# A minibinder on a helical face of glutamyl-tRNA amidotransferase

The surface covered by this binder was a helical face of glutamyl-tRNA amidotransferase from Succinivibrionaceae. It was rich in charged side chains, with exposed leucines, a valine and a tyrosine among them. An 87-residue minibinder met it with a series of β-strands and their adjoining loops.

Target sequence: MSLREDLNVRIKESMLAKNKERTSALRLLLSEIKKVEVDQRITLDDSQIIAIVTKMVKQREESAAQYEAAGREELAQGEKFEISVLQEFLPAQMSEAEVDELIAKALSETGASGMKDMSKVMSFVKPLATGRTDMGSLSKKIKDALNK

Starting binder sequence: MTLEEILRAKRIAESLFRNADFSKYRAIEVEGFRVYILRNDDELDIEVVAKNGDWVHFVLDEDGTLRITVRSLEYPGYFEIPFDPNR

A model of the two together, with the target as the first chain:
């Protein structure tokens, strides 16, 4: 079952359970997916949906911080609730040890020896790590490893 | 979004629910907004996006309930109201 199909099932289940807050959060994700599909004239796959979820979580973390700074705690809690629903569509987060193991495996499997191989290493790690760790951090670790 | 912009977005969405073809997913520009015309199964879905990225999401379900979500720092909210297609 694709993430898109899973999302639609969860929306229907949430509607039947009359869980208004969960239904609203799930619909926001579906709407964001559809907007990207309209703007780009494509159908998104699971990895692209995970990227959208990751971006939405980051945006809501920023909004929650803004609401907290303004003393608007109820609105901050609303953002945090939406984050918890969105995180259901992300794979389990990687520990730092798991990230280091993935990098080591990628360097070994690709035979990478320098920055000319950065693209090859990233192609190896991206499908395994997207949505499970900060990709900027991962990229930096790979870059540092290749520059040794 | 100002309250005035939210009320304009609602008027635009209500007109589209009465008059638009929901069989084609599309984006259009209306009164300075980017407007997405979508559907999810039996629910009609319009999202109105202001230039600053704020938006209002309108979902009309089969029973005639219009669900409105406002994503704006100024006027965030969620509302359910009836929709009269002949109004």
């Amino acid at each position: 079952m694709s993430l898109r199909e899973d999302l639609n099932v969860r929306i229907k289940e949430s509607m039947l359970a009359k869980n208004k807050e969960r239904t609203s959060a799930l619909r926001l994700l579906l709407s964001e997916i559809k907007k990207v599909e309209v703007d780009q004239r494509i159908t998104l796959d699971d990895s692209q949906i995970i990227a959208i979820v990751t971006k939405m979580v980051k945006q809501r973390e920023e909004s929650a911080a803004q609401y907290e700074a303004a003393g608007r705690e109820e609105l901050a809690q609303g953002e945090k609730f939406e984050i918890s629903v969105l995180q259901e569509f992300l794979p389990a987060q990687m520990s730092e040890a798991e990230v280091d193991e993935l990098i080591a495996k990628a360097l070994s499997e690709t035979g990478a020896s320098g920055m000319k191989d950065m693209s090859k290493v990233m192609s190896f790690v991206k499908p395994l790590a997207t949505g499970r760790t900060d990709m900027g951090s991962l990229s930096k670790k790979i870059k540092d490893a290749l520059n040794k | 979004m100002t309250l005035e912009e939210i009320l304009r977005a609602k008027r635009i969405a209500e007109s589209l629910f009465r008059n638009a073809d929901f069989s084609k997913y599309r984006a259009i520009e209306v009164e300075g907004f980017r407007v997405y015309i979508l559907r999810n199964d039996d629910e009609l879905d319009i999202e109105v996006v202001a230039k600053n990225g704020d938006w209002v999401h309108f979902v009309l379900d089969e029973d005639g309930t219009l669900r409105i979500t406002v994503r704006s720092l100024e006027y965030p909210g969620y509302f359910e109201i009836p929709f009269d297609p002949n109004r």

All structures and binding outcomes here were computed predictions, and none was measured experimentally. Each step mutated the best design so far and was compared with it, and only mutations that improved predicted binding were carried forward.

## Step 1. H57L

Computationally, the binder carrying H57L bound more favorably than the starting design, and the mutation was kept. On strand 4, histidine and leucine alike only grazed target L28 and S31, although binder L73 gained packing against target S63. Leucine may have been the better nonpolar neighbor for L28, but the local contacts did little to explain the gain.

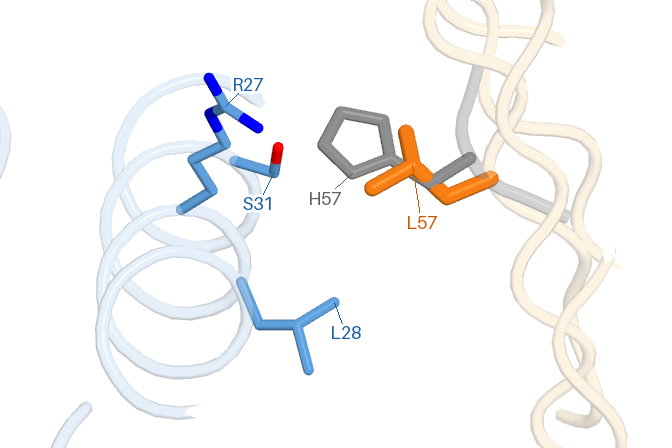
H57L beside target R27, L28 and S31, with the old side chain in gray, the new one in orange and target residues in blue. Throughout, dashed lines are the polar contacts of just the one model drawn; some don't hold up in repeat predictions, and the text doesn't count them.

## Step 2. R71A and L73M

The predicted change in binding for R71A with L73M was a large decrease. Binder R71, on strand 5, had formed salt bridges with target E79 and E82, while loop residue L73 had rested against target S63 and Y67. The variant could not be placed reliably on the target. Loss of the charge pairing was a plausible cause, though the mutations were not tested separately.

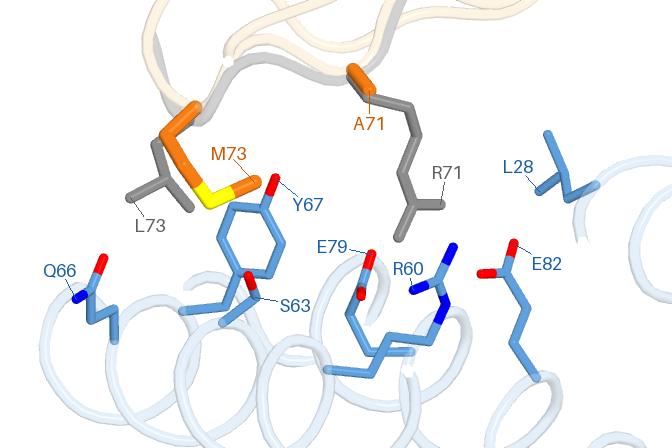
R71A and L73M, overlaid on the earlier design's pose, with target R60, S63, Y67, E79 and E82.

## Step 3. D45M and L73F

Introduced together, D45M and L73F improved predicted binding, and both were carried forward. On strand 3, methionine packed against target S31, which aspartate had scarcely reached. In the loop, phenylalanine exchanged leucine's contact with target S63 for Q66, kept the packing on Y67 and added a backbone hydrogen bond to it. Binder Y36, L57 and V59 also settled against target V38, S31 and R27, respectively. Broader packing probably helped, but neither mutation could be credited alone.

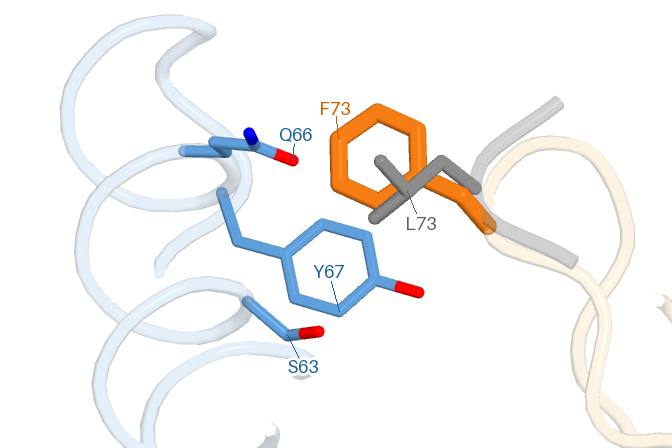
L73F with target S63, Q66 and Y67.

## Step 4. F73Q

The binder carrying F73Q was computed to bind less favorably than the best design so far. Glutamine made no lasting contact where phenylalanine had engaged target Q66 and Y67, and binder T69 lost its packing on target L28. A flexible polar side chain was apparently a poor substitute for a ring beside the target's tyrosine.

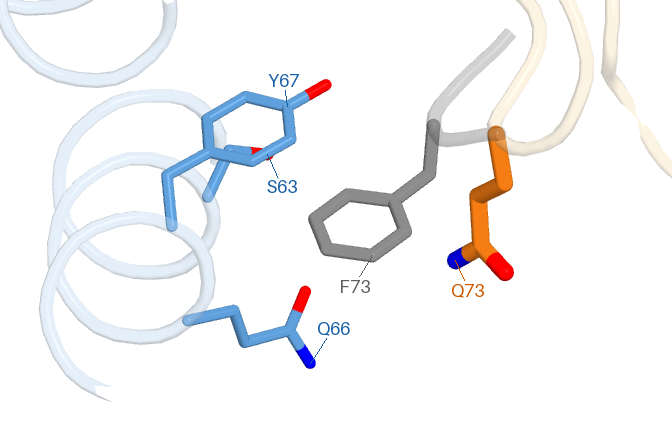
F73Q with target S63, Q66 and Y67.

## Step 5. E74V and P76Y

For E74V with P76Y, modelled binding showed a large decrease. In this binder loop, E74 had only brushed target R72, and valine found no steady partner. P76 had packed against target L75, whereas tyrosine merely skimmed L75 and E82, and binder T69 came away from target L28. Losing proline's compact, rigid ring may have mattered, although the valine could have contributed.

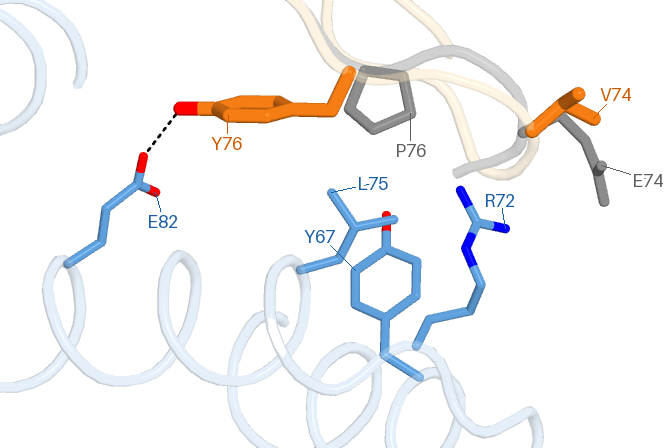
E74V and P76Y with target Y67, R72, L75 and E82.

## Step 6. Y36L

Y36L severely impaired predicted binding. From strand 2, the tyrosine had lain across target K35, V38 and D39 and hydrogen-bonded to D39. With leucine, no dependable bound arrangement emerged. Hydrophobicity alone seemed insufficient here, since leucine lacks the ring's flat face, its reach and its hydroxyl.

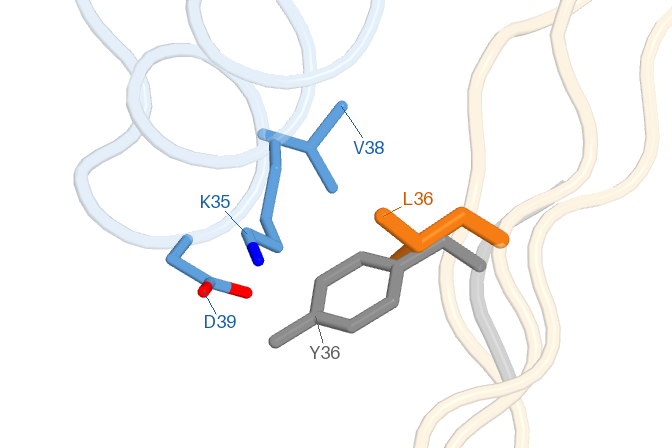
Y36L with target K35, V38 and D39.

## Step 7. L57K and F73V

Computationally, the binder carrying L57K and F73V bound far less favorably. The lysine packed against target L28 and hydrogen-bonded to S31, while binder E47 lost its own hydrogen bond to that serine. Valine gave up the loop's hold on target Q66 and Y67, and binder V59 and T69 also lost packing. Both the shortened loop side chain and a positive charge near target R27 could have been costly.

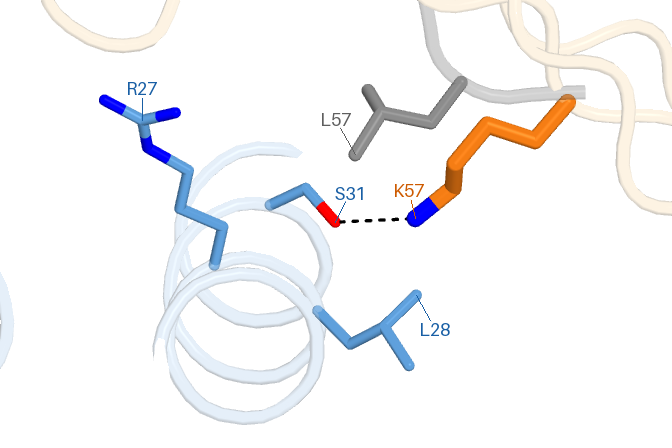
L57K with target R27, L28 and S31.

## Step 8. D41V

The predicted change in binding for D41V was negligible, so aspartate stayed. This binder loop residue had formed a salt bridge with target K12, and valine made no persistent contact. An ion pair can contribute little when its attraction barely repays the loss of hydration, as may have happened here.

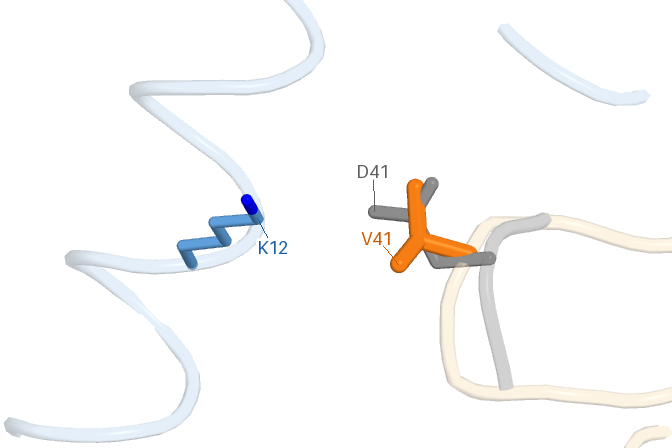
D41V with target K12.

## Step 9. V49Q

When introduced on strand 3, V49Q had no appreciable effect on modelled binding and was set aside. Either side chain made only glancing contact with target K35, suggesting a peripheral position. A salt bridge appeared between binder D61 and target R27 without evident benefit.

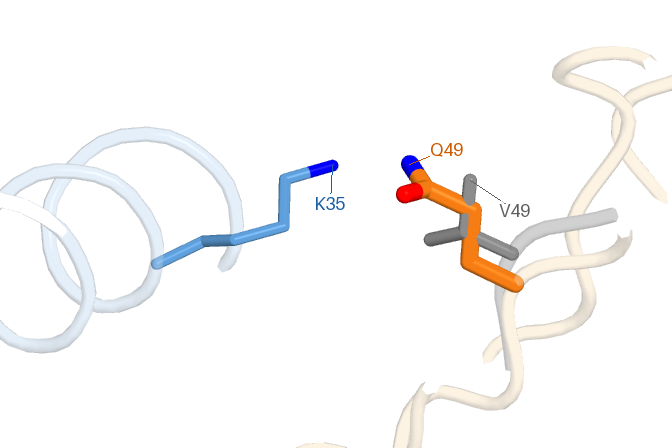
V49Q with target K35.

## Step 10. E80L

The binder carrying E80L was predicted to bind less favorably. On strand 6, glutamate had formed a salt bridge with target K20, which leucine hardly reached. Binder T69 also lost its packing on target L28. Unlike the ion pair removed in step 8, this one appeared to contribute.

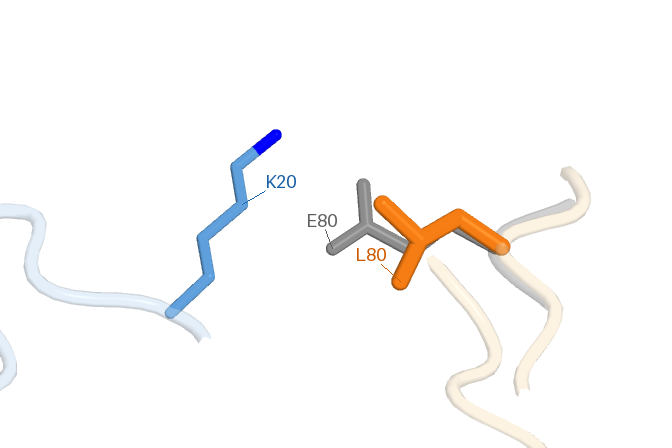
E80L with target K20.

## Step 11. T69H

For T69H, computed binding was essentially unchanged, and threonine was retained. On strand 5, threonine had packed against target L28, while histidine lay against S24 and R27 and hydrogen-bonded to S24. The new contacts seemingly compensated for the old without exceeding it.

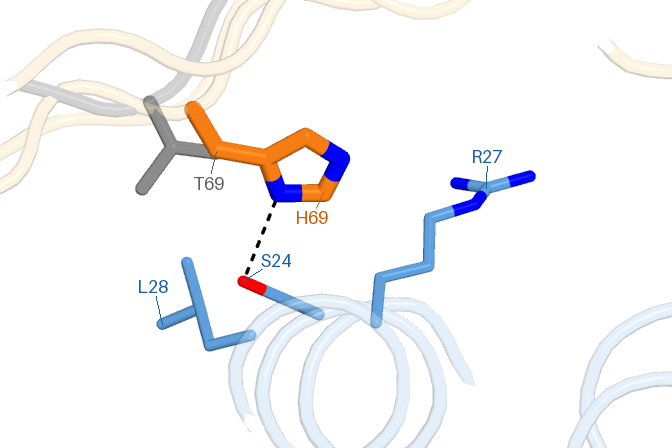
T69H with target S24, R27 and L28.

## Step 12. P76F

P76F greatly weakened predicted binding. Yet phenylalanine preserved the packing on target L75 and added G78, while binder S72 and E74 gained backbone hydrogen bonds to target Y67 and R72, respectively. These contacts did not explain the loss. Proline may have held the loop in a shape ready for binding, an inference also consistent with step 5.

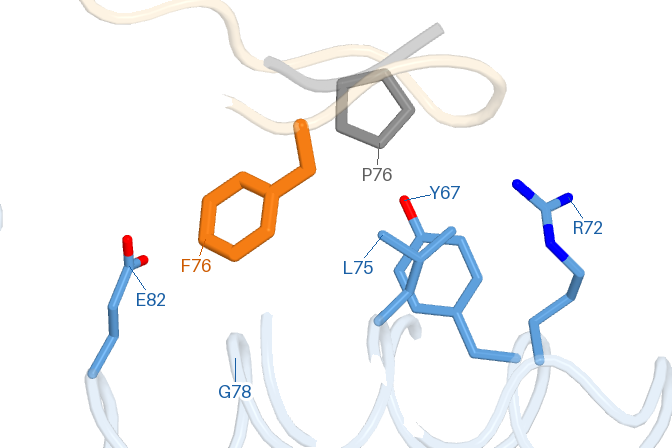
P76F with target Y67, R72, L75, G78 and E82.

## Step 13. F73A

Computationally, the binder carrying F73A compared unfavorably with the best design so far. Alanine kept no regular contact with target Q66 or Y67. Elsewhere, binder M45 left target S31 and binder R67 approached the like-charged target K20, although binder D61 paired with target R27. As with glutamine, removing the ring seemed to release the loop from this patch.

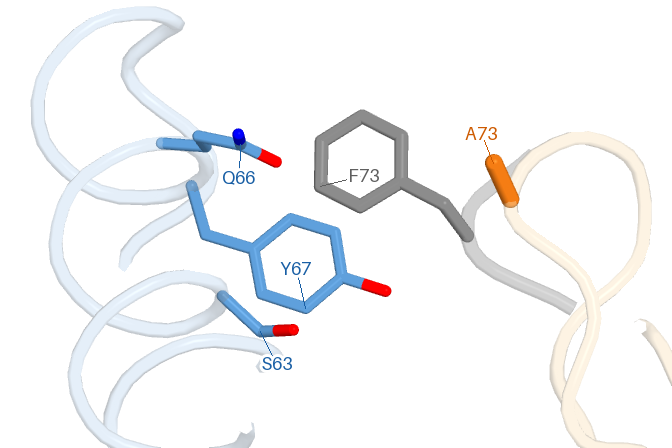
F73A with target S63, Q66 and Y67.

## Step 14. Y36D

The modelled change in binding for Y36D was a steep decrease. The tyrosine that had covered target K35, V38 and D39 was gone, and the binder's placement became uncertain. Aspartate offers little packing surface, and its charge may have repelled D39, although Y36L had fared very poorly without any added charge.

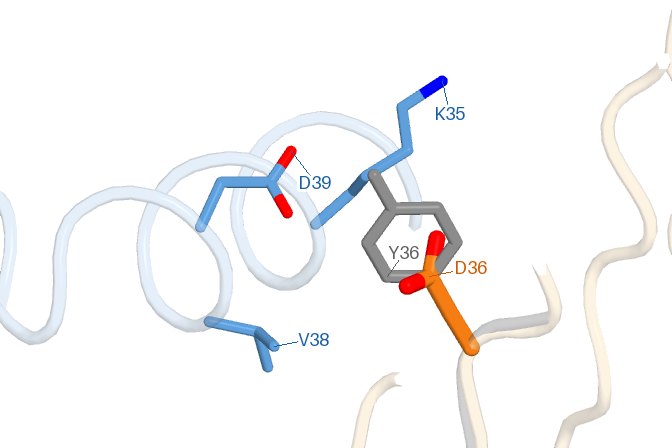
Y36D, overlaid on the earlier design's pose, with target K35, V38 and D39.

## Step 15. V59A

V59A left predicted binding about where it was and was not adopted. On strand 4, alanine still packed against target R27, as valine had. Binder L38, N40 and M45 gained contacts, while E47 lost its hydrogen bond to target S31 and T69 its packing on target L28. These shifts may have offset one another.

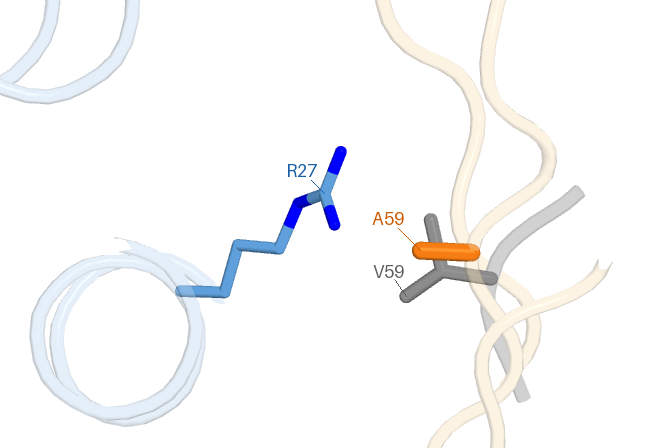
V59A with target R27.

## Step 16. Y36H and E74R

The binder carrying Y36H and E74R was computed to bind much less favorably. No trustworthy complex was obtained, so the new contacts could not be read. Histidine might have been too short to reproduce tyrosine's fit over target K35, V38 and D39, while the new arginine could have repelled target R72. Steps 6 and 14 cast suspicion on Y36H, but this step did not isolate it.

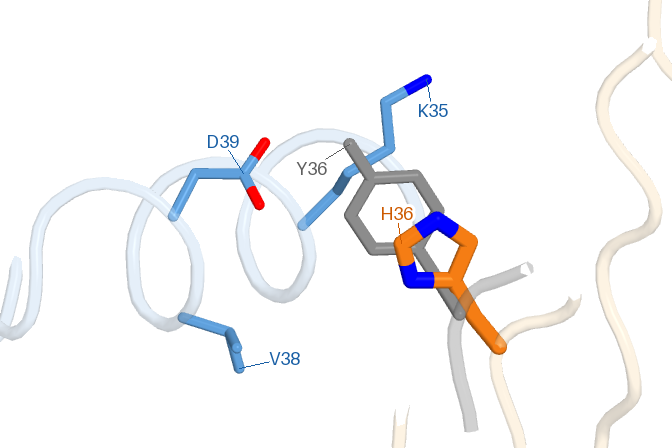
Y36H with target K35, V38 and D39.

## Step 17. W55F

For W55F, predicted binding increased, and the variant became the best design so far. Both rings packed against target L28 from strand 4. With phenylalanine, binder R26 and L38 gained packing on target V38 and S31, respectively, and binder N40 hydrogen-bonded to target N8, while binder Y25 lost a hydrogen bond to target K34. The smaller ring may have let the strands seat more comfortably.

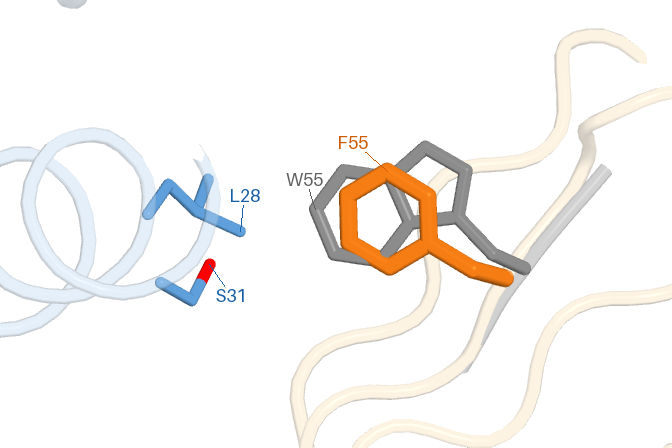
W55F with target L28 and S31.

## Step 18. Y36W and F55W

Together, Y36W and F55W sharply impaired modelled binding. Binder W36 still covered target K35, V38 and D39 but lacked the hydrogen bond to D39. Binder W55 remained against target L28, and M45 lost its packing on target S31. Because F55W reversed the preceding gain, the missing hydrogen bond was a likely contributor whose share remained unknown.

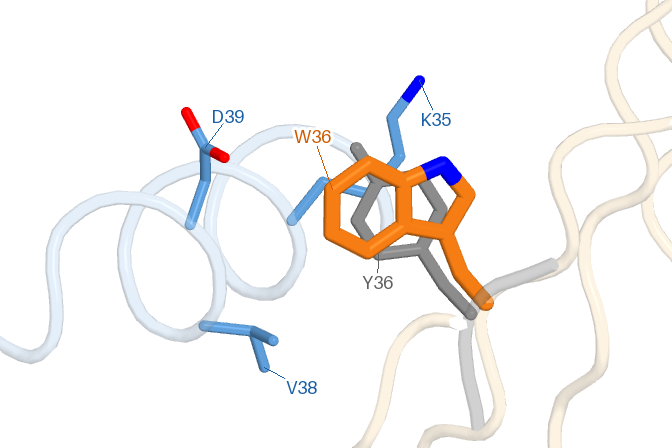
Y36W with target K35, V38 and D39.

## Step 19. L38F and S72P

Computationally, the binder carrying L38F and S72P bound less favorably. On strand 2, phenylalanine met target S31 and K34 as leucine had, and in the loop proline, like serine, only grazed target Y67. Binder E43 gained packing on target M15, but binder R26 lost target V38 and binder N40 lost target N8 and K34. Either a bulkier ring or a newly constrained loop could have disturbed the fit.

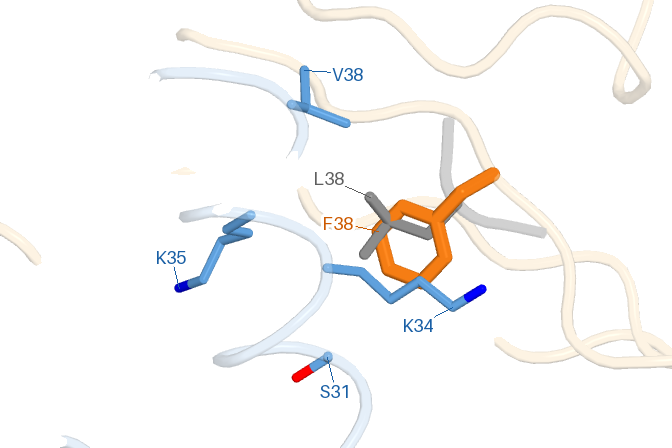
L38F with target S31, K34, K35 and V38.

## The resulting design

The best design overall came from step 17 and carried D45M, W55F, H57L and L73F. Its predicted binding was far better than that of the start, and its interface was modelled with confidence.

Final binder sequence: MTLEEILRAKRIAESLFRNADFSKYRAIEVEGFRVYILRNDDELMIEVVAKNGDFVLFVLDEDGTLRITVRSFEYPGYFEIPFDPNR

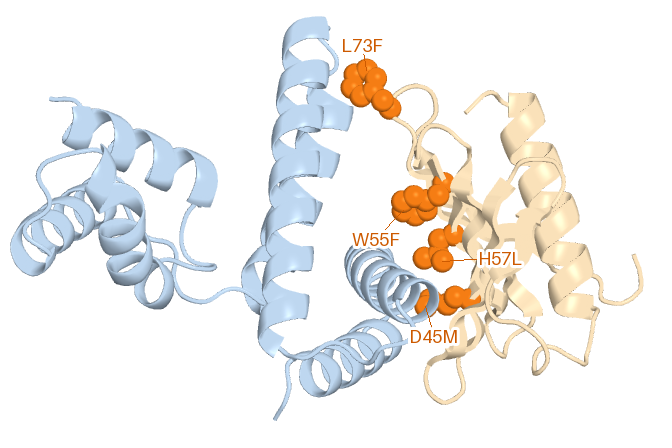
The whole final complex, with the target in pale blue, the binder in pale orange and side chains that differ from the start as orange spheres.

## What this target wanted from a binder

The predictions favored tyrosine at binder position 36, where it both covered target K35, V38 and D39 and hydrogen-bonded to D39. Over the target helix from R27 to S31, they favored moderately sized nonpolar side chains: binder F55 and L57, together with M45, whose benefit was not isolated. In the binder loop, they favored phenylalanine at 73 against target Q66 and Y67, and proline at 76 against target L75.

Charge appeared to matter selectively. The predictions supported keeping binder E80 opposite target K20 and, less directly, binder R71 opposite target E79 and E82. Binder positions 41, 49, 59 and 69 each tolerated the substitution tried.

On this computed evidence, the changes to avoid were replacing binder Y36, putting an aromatic ring in place of P76, using a small or polar side chain at 73, removing the charge at 80 and, more tentatively, removing it at 71 or adding one at 57.